Designing a minibinder for a flavodoxin-like domain

How can a small protein grip a surface where aromatic and oily side chains lie among acidic groups and exposed backbone? That is the problem at this site on a flavodoxin-like domain-containing protein. Every structure and binding outcome here is a computed prediction, not a laboratory measurement.

Target sequence: MTELIAFFSRGDENYVDGEIKTLETGNTEVVAGVIQKLTGAELFKIEPLKEYSKDYNECIAQAQSDQMQNVRPELKAYPESIEPYEAIYLGFPNYWGTMPMAVFTFLEHFDFTGKIIRPFCTHEGSGMADCLNDLINLCPDAKVEEGLVINGSRVYKSVKEIEDWVAAVGKIS

Starting binder: QIKDLKNLIPEPNMTKEELKELIKQVEELLKENPDNKFLKRFYKKLKDTDKSGKEDDFKELYNFPRQ

Co-folded model of the target and the binder:
Amino acid sequence: MTELIAFFSRGDENYVDGEIKTLETGNTEVVAGVIQKLTGAELFKIEPLKEYSKDYNECIAQAQSDQMQNVRPELKAYPESIEPYEAIYLGFPNYWGTMPMAVFTFLEHFDFTGKIIRPFCTHEGSGMADCLNDLINLCPDAKVEEGLVINGSRVYKSVKEIEDWVAAVGKIS
Amino acid sequence: QIKDLKNLIPEPNMTKEELKELIKQVEELLKENPDNKFLKRFYKKLKDTDKSGKEDDFKELYNFPRQ
């Protein structure tokens, strides 16, 4: 099976276990790296052309504005095509109860008909919230799986959970 | 129609009265933008937190915007 890991992730200041801390590697990217090591799948980082602020409080305000205005941020790049991939691992943090708007931009750029989408979400208490419903609505002709939810503050303690999930969804392909 | 968004961010240790004021502000925006998905989602979260009154739900509200 040919697989892609497409993910949005933000390092810099993040909310970690009740405190604002600076991350060298965003939590979603850590999960993506574990999946990549297990599967050998190709990695693609979804990056908005205009980056969010490195300051946490500014970032959450920017994300709020993006979602309230229903914007589609322009991306730095796209894969040339998703046609070769039968399954896509789609990674994102929970921003204000849904996916970051850059993920919407990515999803609207391609036709996911007949693809399997395996979402993985990092969060600090809100789980997947509306992310899964929004993903299903964006990609109605894809098979959107229930996915994996990982608490970002415990990401480095979650490797076994990620391994078990990847093993389980890989048997279905 | 988009007001100062900085006033819509839940604060640490927000009181019940501050939550009610935030609900009122979001409700006013939602009246002007009844089909806005963000406002609907945020309003529901705020109202659920207010109804429960539980300390853990207030803590979860504070985490809602923060990833």

At the outset, the binder's Ile2, Leu5, Phe38 and Leu39 gather around target Met68, while its Ile9, Phe38, Phe42, Phe64 and Pro65 meet target Trp96. Each variant is made from, and compared with, the best design so far, called the template.

1. Is predicted binding up, down or flat after N63Y? Flat. Binder Asn63, in the third helix, rests against target Tyr15 and hydrogen-bonds to it. Tyrosine keeps the packing but loses the bond. Binder Tyr62 gains its own bond to that target residue, which may compensate.

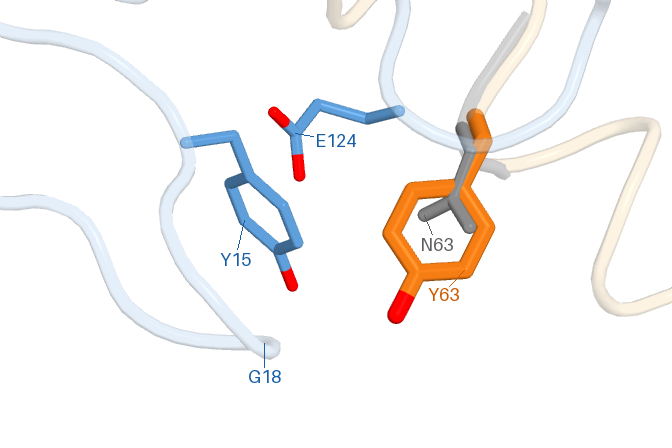
N63Y, with the old side chain gray, the new one orange, and target Tyr15, Gly18 and Glu124 blue. Dashes in these pictures mark polar contacts in a single prediction; the text counts only contacts that most of the models share.

2. Where does the N36M, N63K variant stand against the template? Level, by prediction. Binder Asn36, in a loop, hydrogen-bonds to the backbone of target Met68, whereas methionine only lies against that residue. Position 63 trades target Tyr15 for Glu124. New bonds from the backbone of binder Phe64 and Pro65 to target Trp96 may offset the losses.

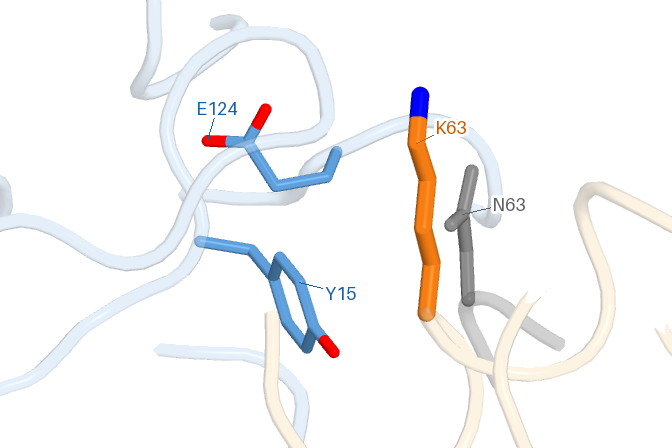
N63K beside target Tyr15 and Glu124.

3. Is the Q67I variant predicted to bind more tightly or more loosely? More tightly. The binder's last residue, Gln67, lies against target Asn94 and Tyr95. Isoleucine nestles among target Cys59, Ile60 and Tyr95, and its backbone hydrogen-bonds to target Tyr56 and the backbone of Tyr15. A branched, nonpolar side chain probably suits this hydrophobic patch and helps seat the chain end. Q67I is carried forward.

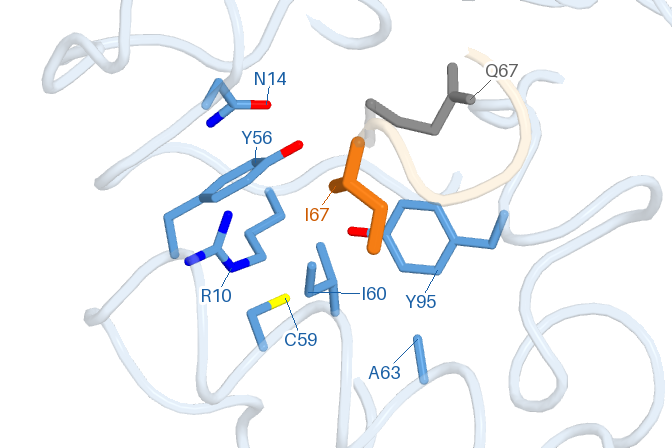
Q67I among target Tyr56, Cys59, Ile60 and Tyr95.

4. Should N63R be avoided? Yes, predicted binding drops sharply. In the new template, binder Asn63 touches target Gly125 and bonds to its backbone, while its own backbone bonds to target Ser126. Arginine only grazes target Glu124 and Ser126. It may fit this loop poorly, although the earlier template tolerates lysine, so charge alone is an unlikely cause.

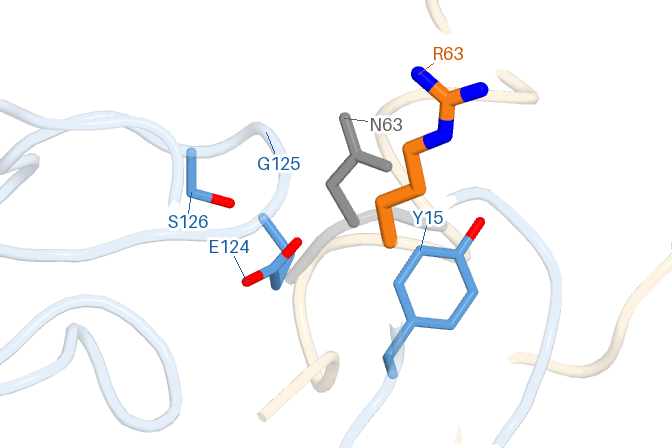
N63R near target Tyr15, Glu124, Gly125 and Ser126.

5. Does R66G send modelled binding up or down, or leave it flat? Down. Binder Arg66, in the tail, leans on target Tyr15 and hydrogen-bonds to it. Glycine merely brushes target Asn94 and Glu124, and binder Ile67 loses its bond to target Tyr56. Lost packing and a floppier tail may both contribute.

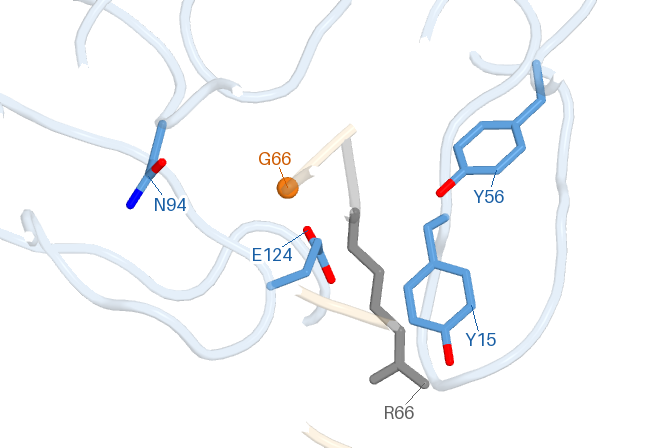
R66G with target Tyr15, Tyr56, Asn94 and Glu124.

6. Where do I9L and R41Y together place the design? Far behind the template in predicted binding. Binder Arg41, in the second helix, forms salt bridges with target Asp130 and Asp134. Tyrosine hydrogen-bonds to the former but cannot pair with either charge. At binder loop position 9, leucine keeps target Trp96 but loses Ile60, and the whole binder shifts. The lost salt bridges are a plausible cause, though neither edit is tested alone.

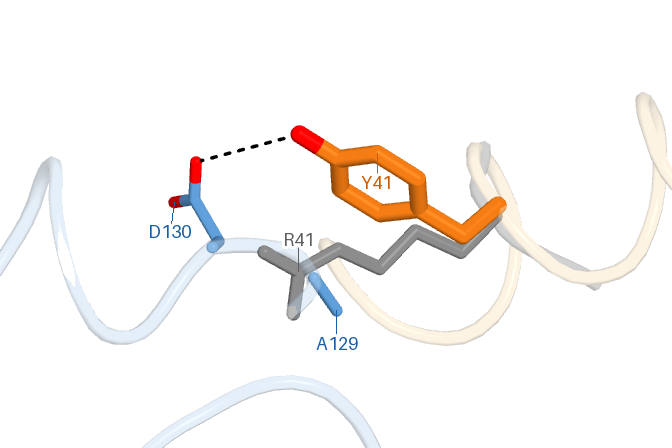
R41Y by target Ala129 and Asp130, with the old binder laid onto the new pose.

7. Would R66Q tighten or loosen the predicted grip? Loosen it greatly. Glutamine still touches target Tyr15, adds Glu124, and hydrogen-bonds to Tyr56 instead of Tyr15. Binder Asn63 loses its packing against target Gly125. These contacts do not explain why glutamine fares worse than glycine.

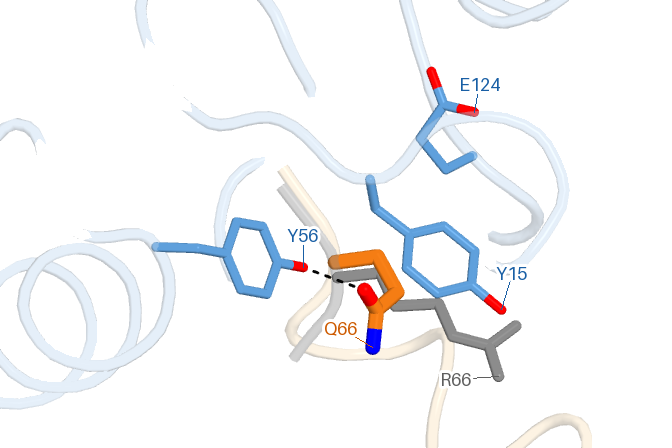
R66Q with target Tyr15, Tyr56 and Glu124.

8. Is I2L an edit to avoid? Not necessarily, as it is predicted to be neutral. Near the start of the binder, leucine covers target Met68 as isoleucine does and also reaches Gln69. Either oily side chain seems adequate, and the template keeps isoleucine.

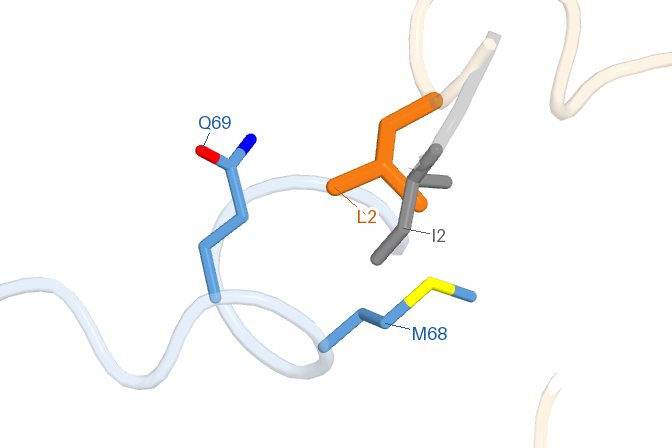
I2L beside target Met68 and Gln69.

9. Up, down or flat: where does computed binding go after N36E? Far down. Glutamate touches target Met68 but lacks the hydrogen bond that binder Asn36 makes to its backbone. Asparagine's amide can donate to a backbone carbonyl and a carboxylate cannot, which may matter here. Binder Leu8 also loses its backbone bond to target Gln64, and binder Pro10 leaves target Trp96.

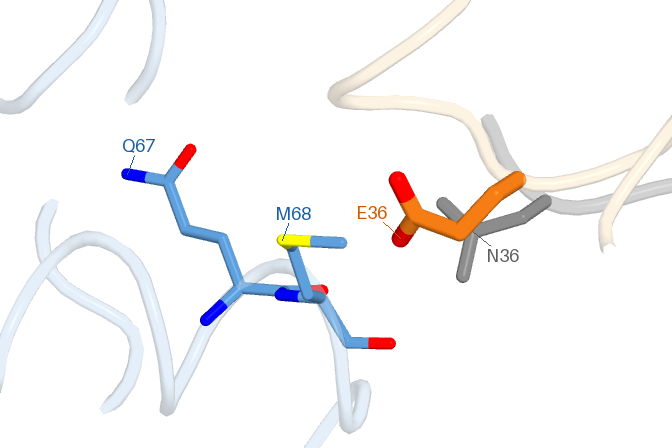
N36E beside target Gln67 and Met68.

10. How does N36F compare with the template? It is predicted to fall far behind. Phenylalanine replaces the bond to target Met68 with packing, and the binder repositions, its Leu5 moving from target Ser65 to Gln64 and Trp96. The rigid ring may be hard to accommodate without disturbing nearby contacts.

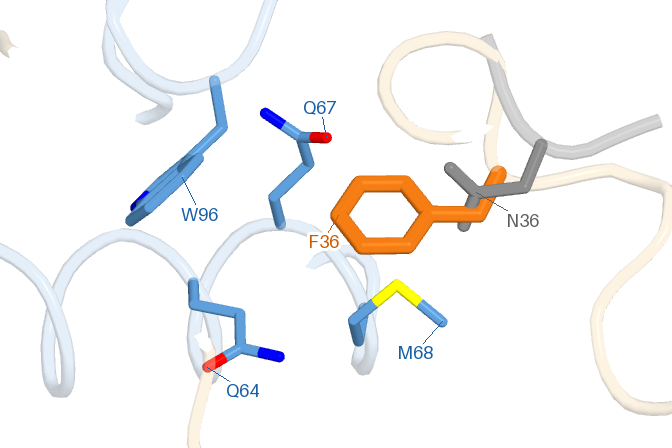
N36F near target Gln64, Gln67, Met68 and Trp96, with the old binder laid onto the new pose.

11. Do N36F and P65M together give tighter or looser modelled binding? Much looser. Methionine, in the binder's third helix, touches target Trp96 as proline does. Binder Phe36 meets target Gln67 and Met68 without the backbone bond, and the pose again moves. Since N36F alone costs heavily, it could account for this result.

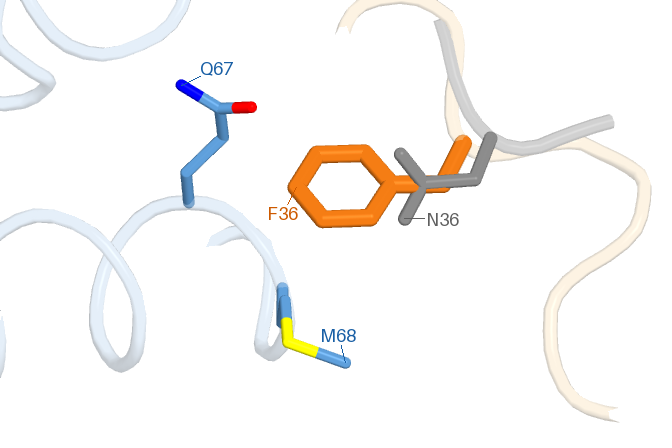
N36F by target Gln67 and Met68, with the old binder laid onto the new pose.

12. Should a designer steer clear of N36W? Yes, expected binding falls steeply. The binder cannot be placed reliably on the target, so there are no new contacts to compare with the bond to target Met68. Bulk may be the trouble: slimmer, flexible methionine is tolerated here, though only alongside N63K in the earlier template.

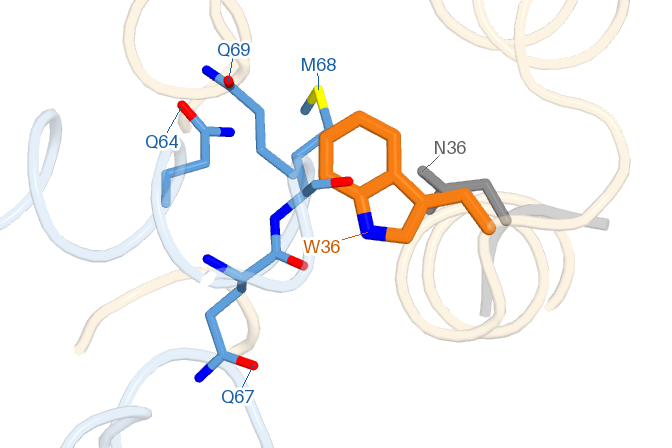
N36W laid onto the earlier design's pose, near target Gln64, Gln67, Met68 and Gln69.

13. Does predicted binding rise, fall or hold with N63Q? It holds, and the template is unchanged. Glutamine stays against target Gly125 but loses the hydrogen bonds to it and to Ser126, while binder Arg66 gains packing and a backbone bond at target Glu124. The lost bonds therefore seem replaceable and are unlikely to explain N63R by themselves.

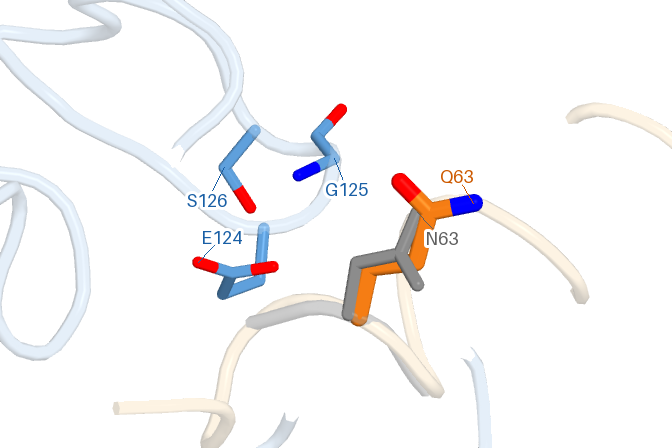
N63Q with target Glu124, Gly125 and Ser126.

14. Where does I67Y stand relative to the template? Far behind, as modelled. Tyrosine still contacts target Cys59, Ile60 and Tyr95 and adds Pro93, but its backbone no longer bonds to target Tyr15 or Tyr56. The larger ring probably keeps the chain end from seating.

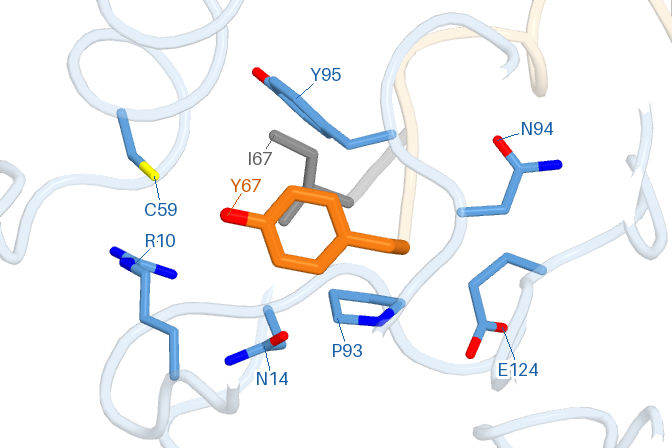
I67Y among target Cys59, Pro93, Asn94 and Tyr95.

15. Is the L39E, P65L variant expected to bind more tightly or more loosely? Much more loosely. Binder Leu39, in the second helix, presses against target Met68, whereas glutamate finds no lasting partner. Binder Ile2 also leaves that methionine, while leucine at position 65 retains target Trp96. A charge in the oily cluster is the likelier culprit, but the edits are not separated.

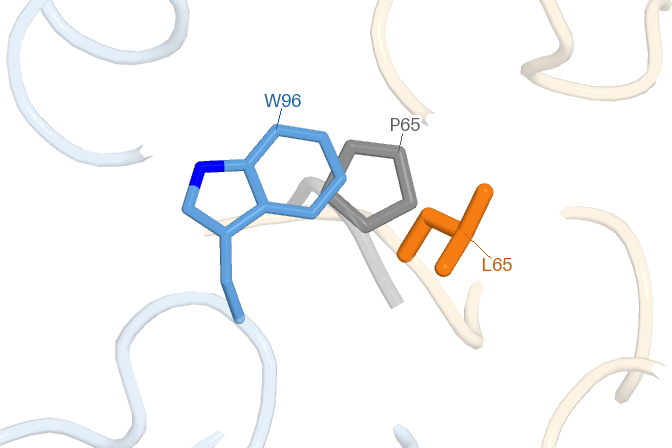
P65L beside target Trp96.

16. Should the pair P65A and I67Q be avoided? Yes, predicted binding drops a long way. Alanine keeps proline's contact with target Trp96. Binder Gln67 preserves the backbone bonds to target Tyr15 and Tyr56 but loses Cys59. Together with the Q67I result, this suggests that the nonpolar side chain matters beyond those bonds.

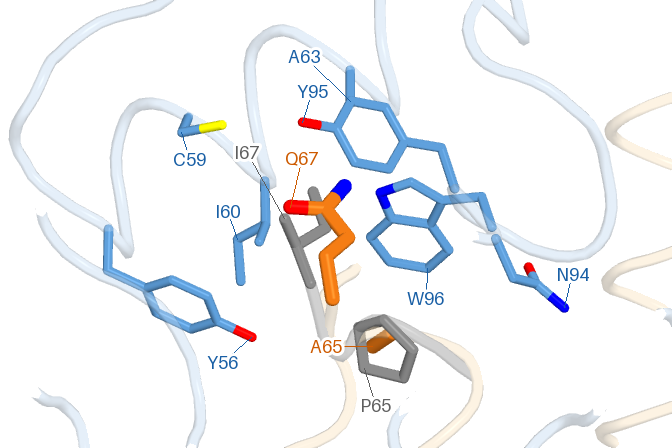
I67Q and P65A with target Tyr56, Cys59, Ile60, Tyr95 and Trp96.

17. Is computed binding up, down or flat after P65V and R66W? Flat, so neither edit is kept. Valine maintains contact with target Trp96, and tryptophan lies against target Tyr15 without arginine's hydrogen bond. At least in this pairing, a broad side chain seems to serve at position 66 without a positive charge.

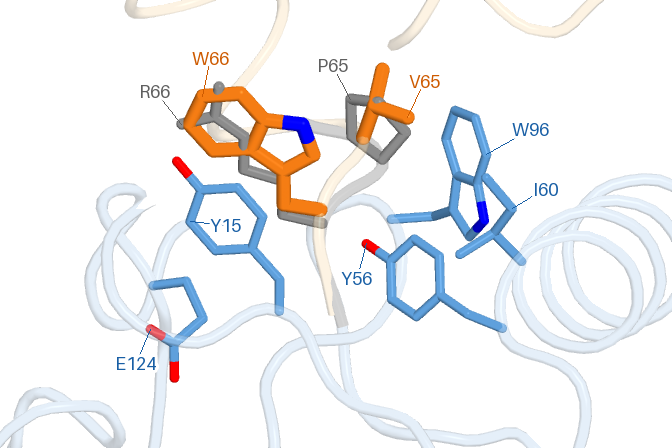
R66W and P65V with target Tyr15, Tyr56, Ile60, Trp96 and Glu124.

18. Where does the F64Y, P65A variant stand against the template? Ahead in predicted binding, and both edits are kept. In the third helix, binder Tyr64 retains phenylalanine's packing against target Trp96 and Gly97 and adds a hydrogen bond to that tryptophan's backbone. Binder Ala65 still touches the tryptophan and binder Phe42 joins it, though binder Arg66 loses its bond to target Tyr15. The added hydroxyl plausibly helps, but neither edit can be credited alone.

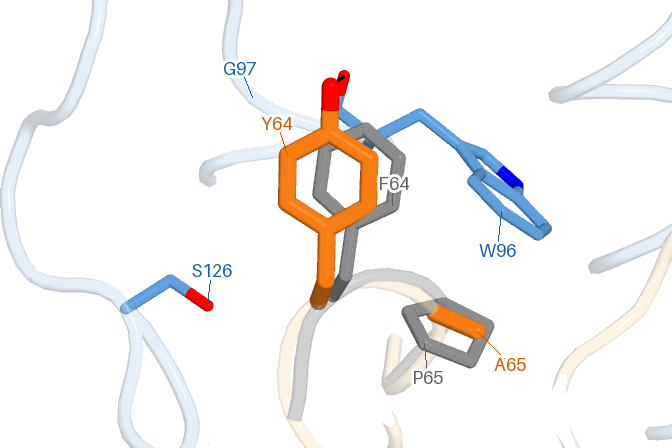
F64Y and P65A with target Trp96, Gly97 and Ser126.

The best design carries F64Y, P65A and Q67I. It is predicted to bind far better than the starting binder, with a confidently modelled interface.

Final binder: QIKDLKNLIPEPNMTKEELKELIKQVEELLKENPDNKFLKRFYKKLKDTDKSGKEDDFKELYNYARI

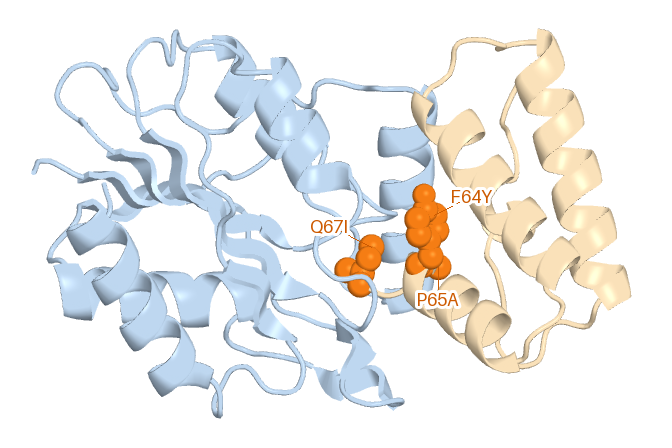
The final complex, with the target pale blue, the binder pale orange and the side chains changed by F64Y, P65A and Q67I as orange spheres.

The predictions favor nonpolar cover for target Met68 and Trp96, supplied by binder positions 2, 5, 9, 10, 38, 39 and 42. They favor isoleucine at binder position 67, asparagine at 36 to meet the target's backbone, tyrosine at 64 together with alanine at 65, and probably arginine at 41, facing the target's aspartates. Position 66 appears to want a large side chain against target Tyr15, while 63 accepts several residues. The predictions argue against glutamate or aromatic rings at 36, arginine at 63, glycine or glutamine at 66, tyrosine or glutamine at 67 and, less certainly, glutamate at 39.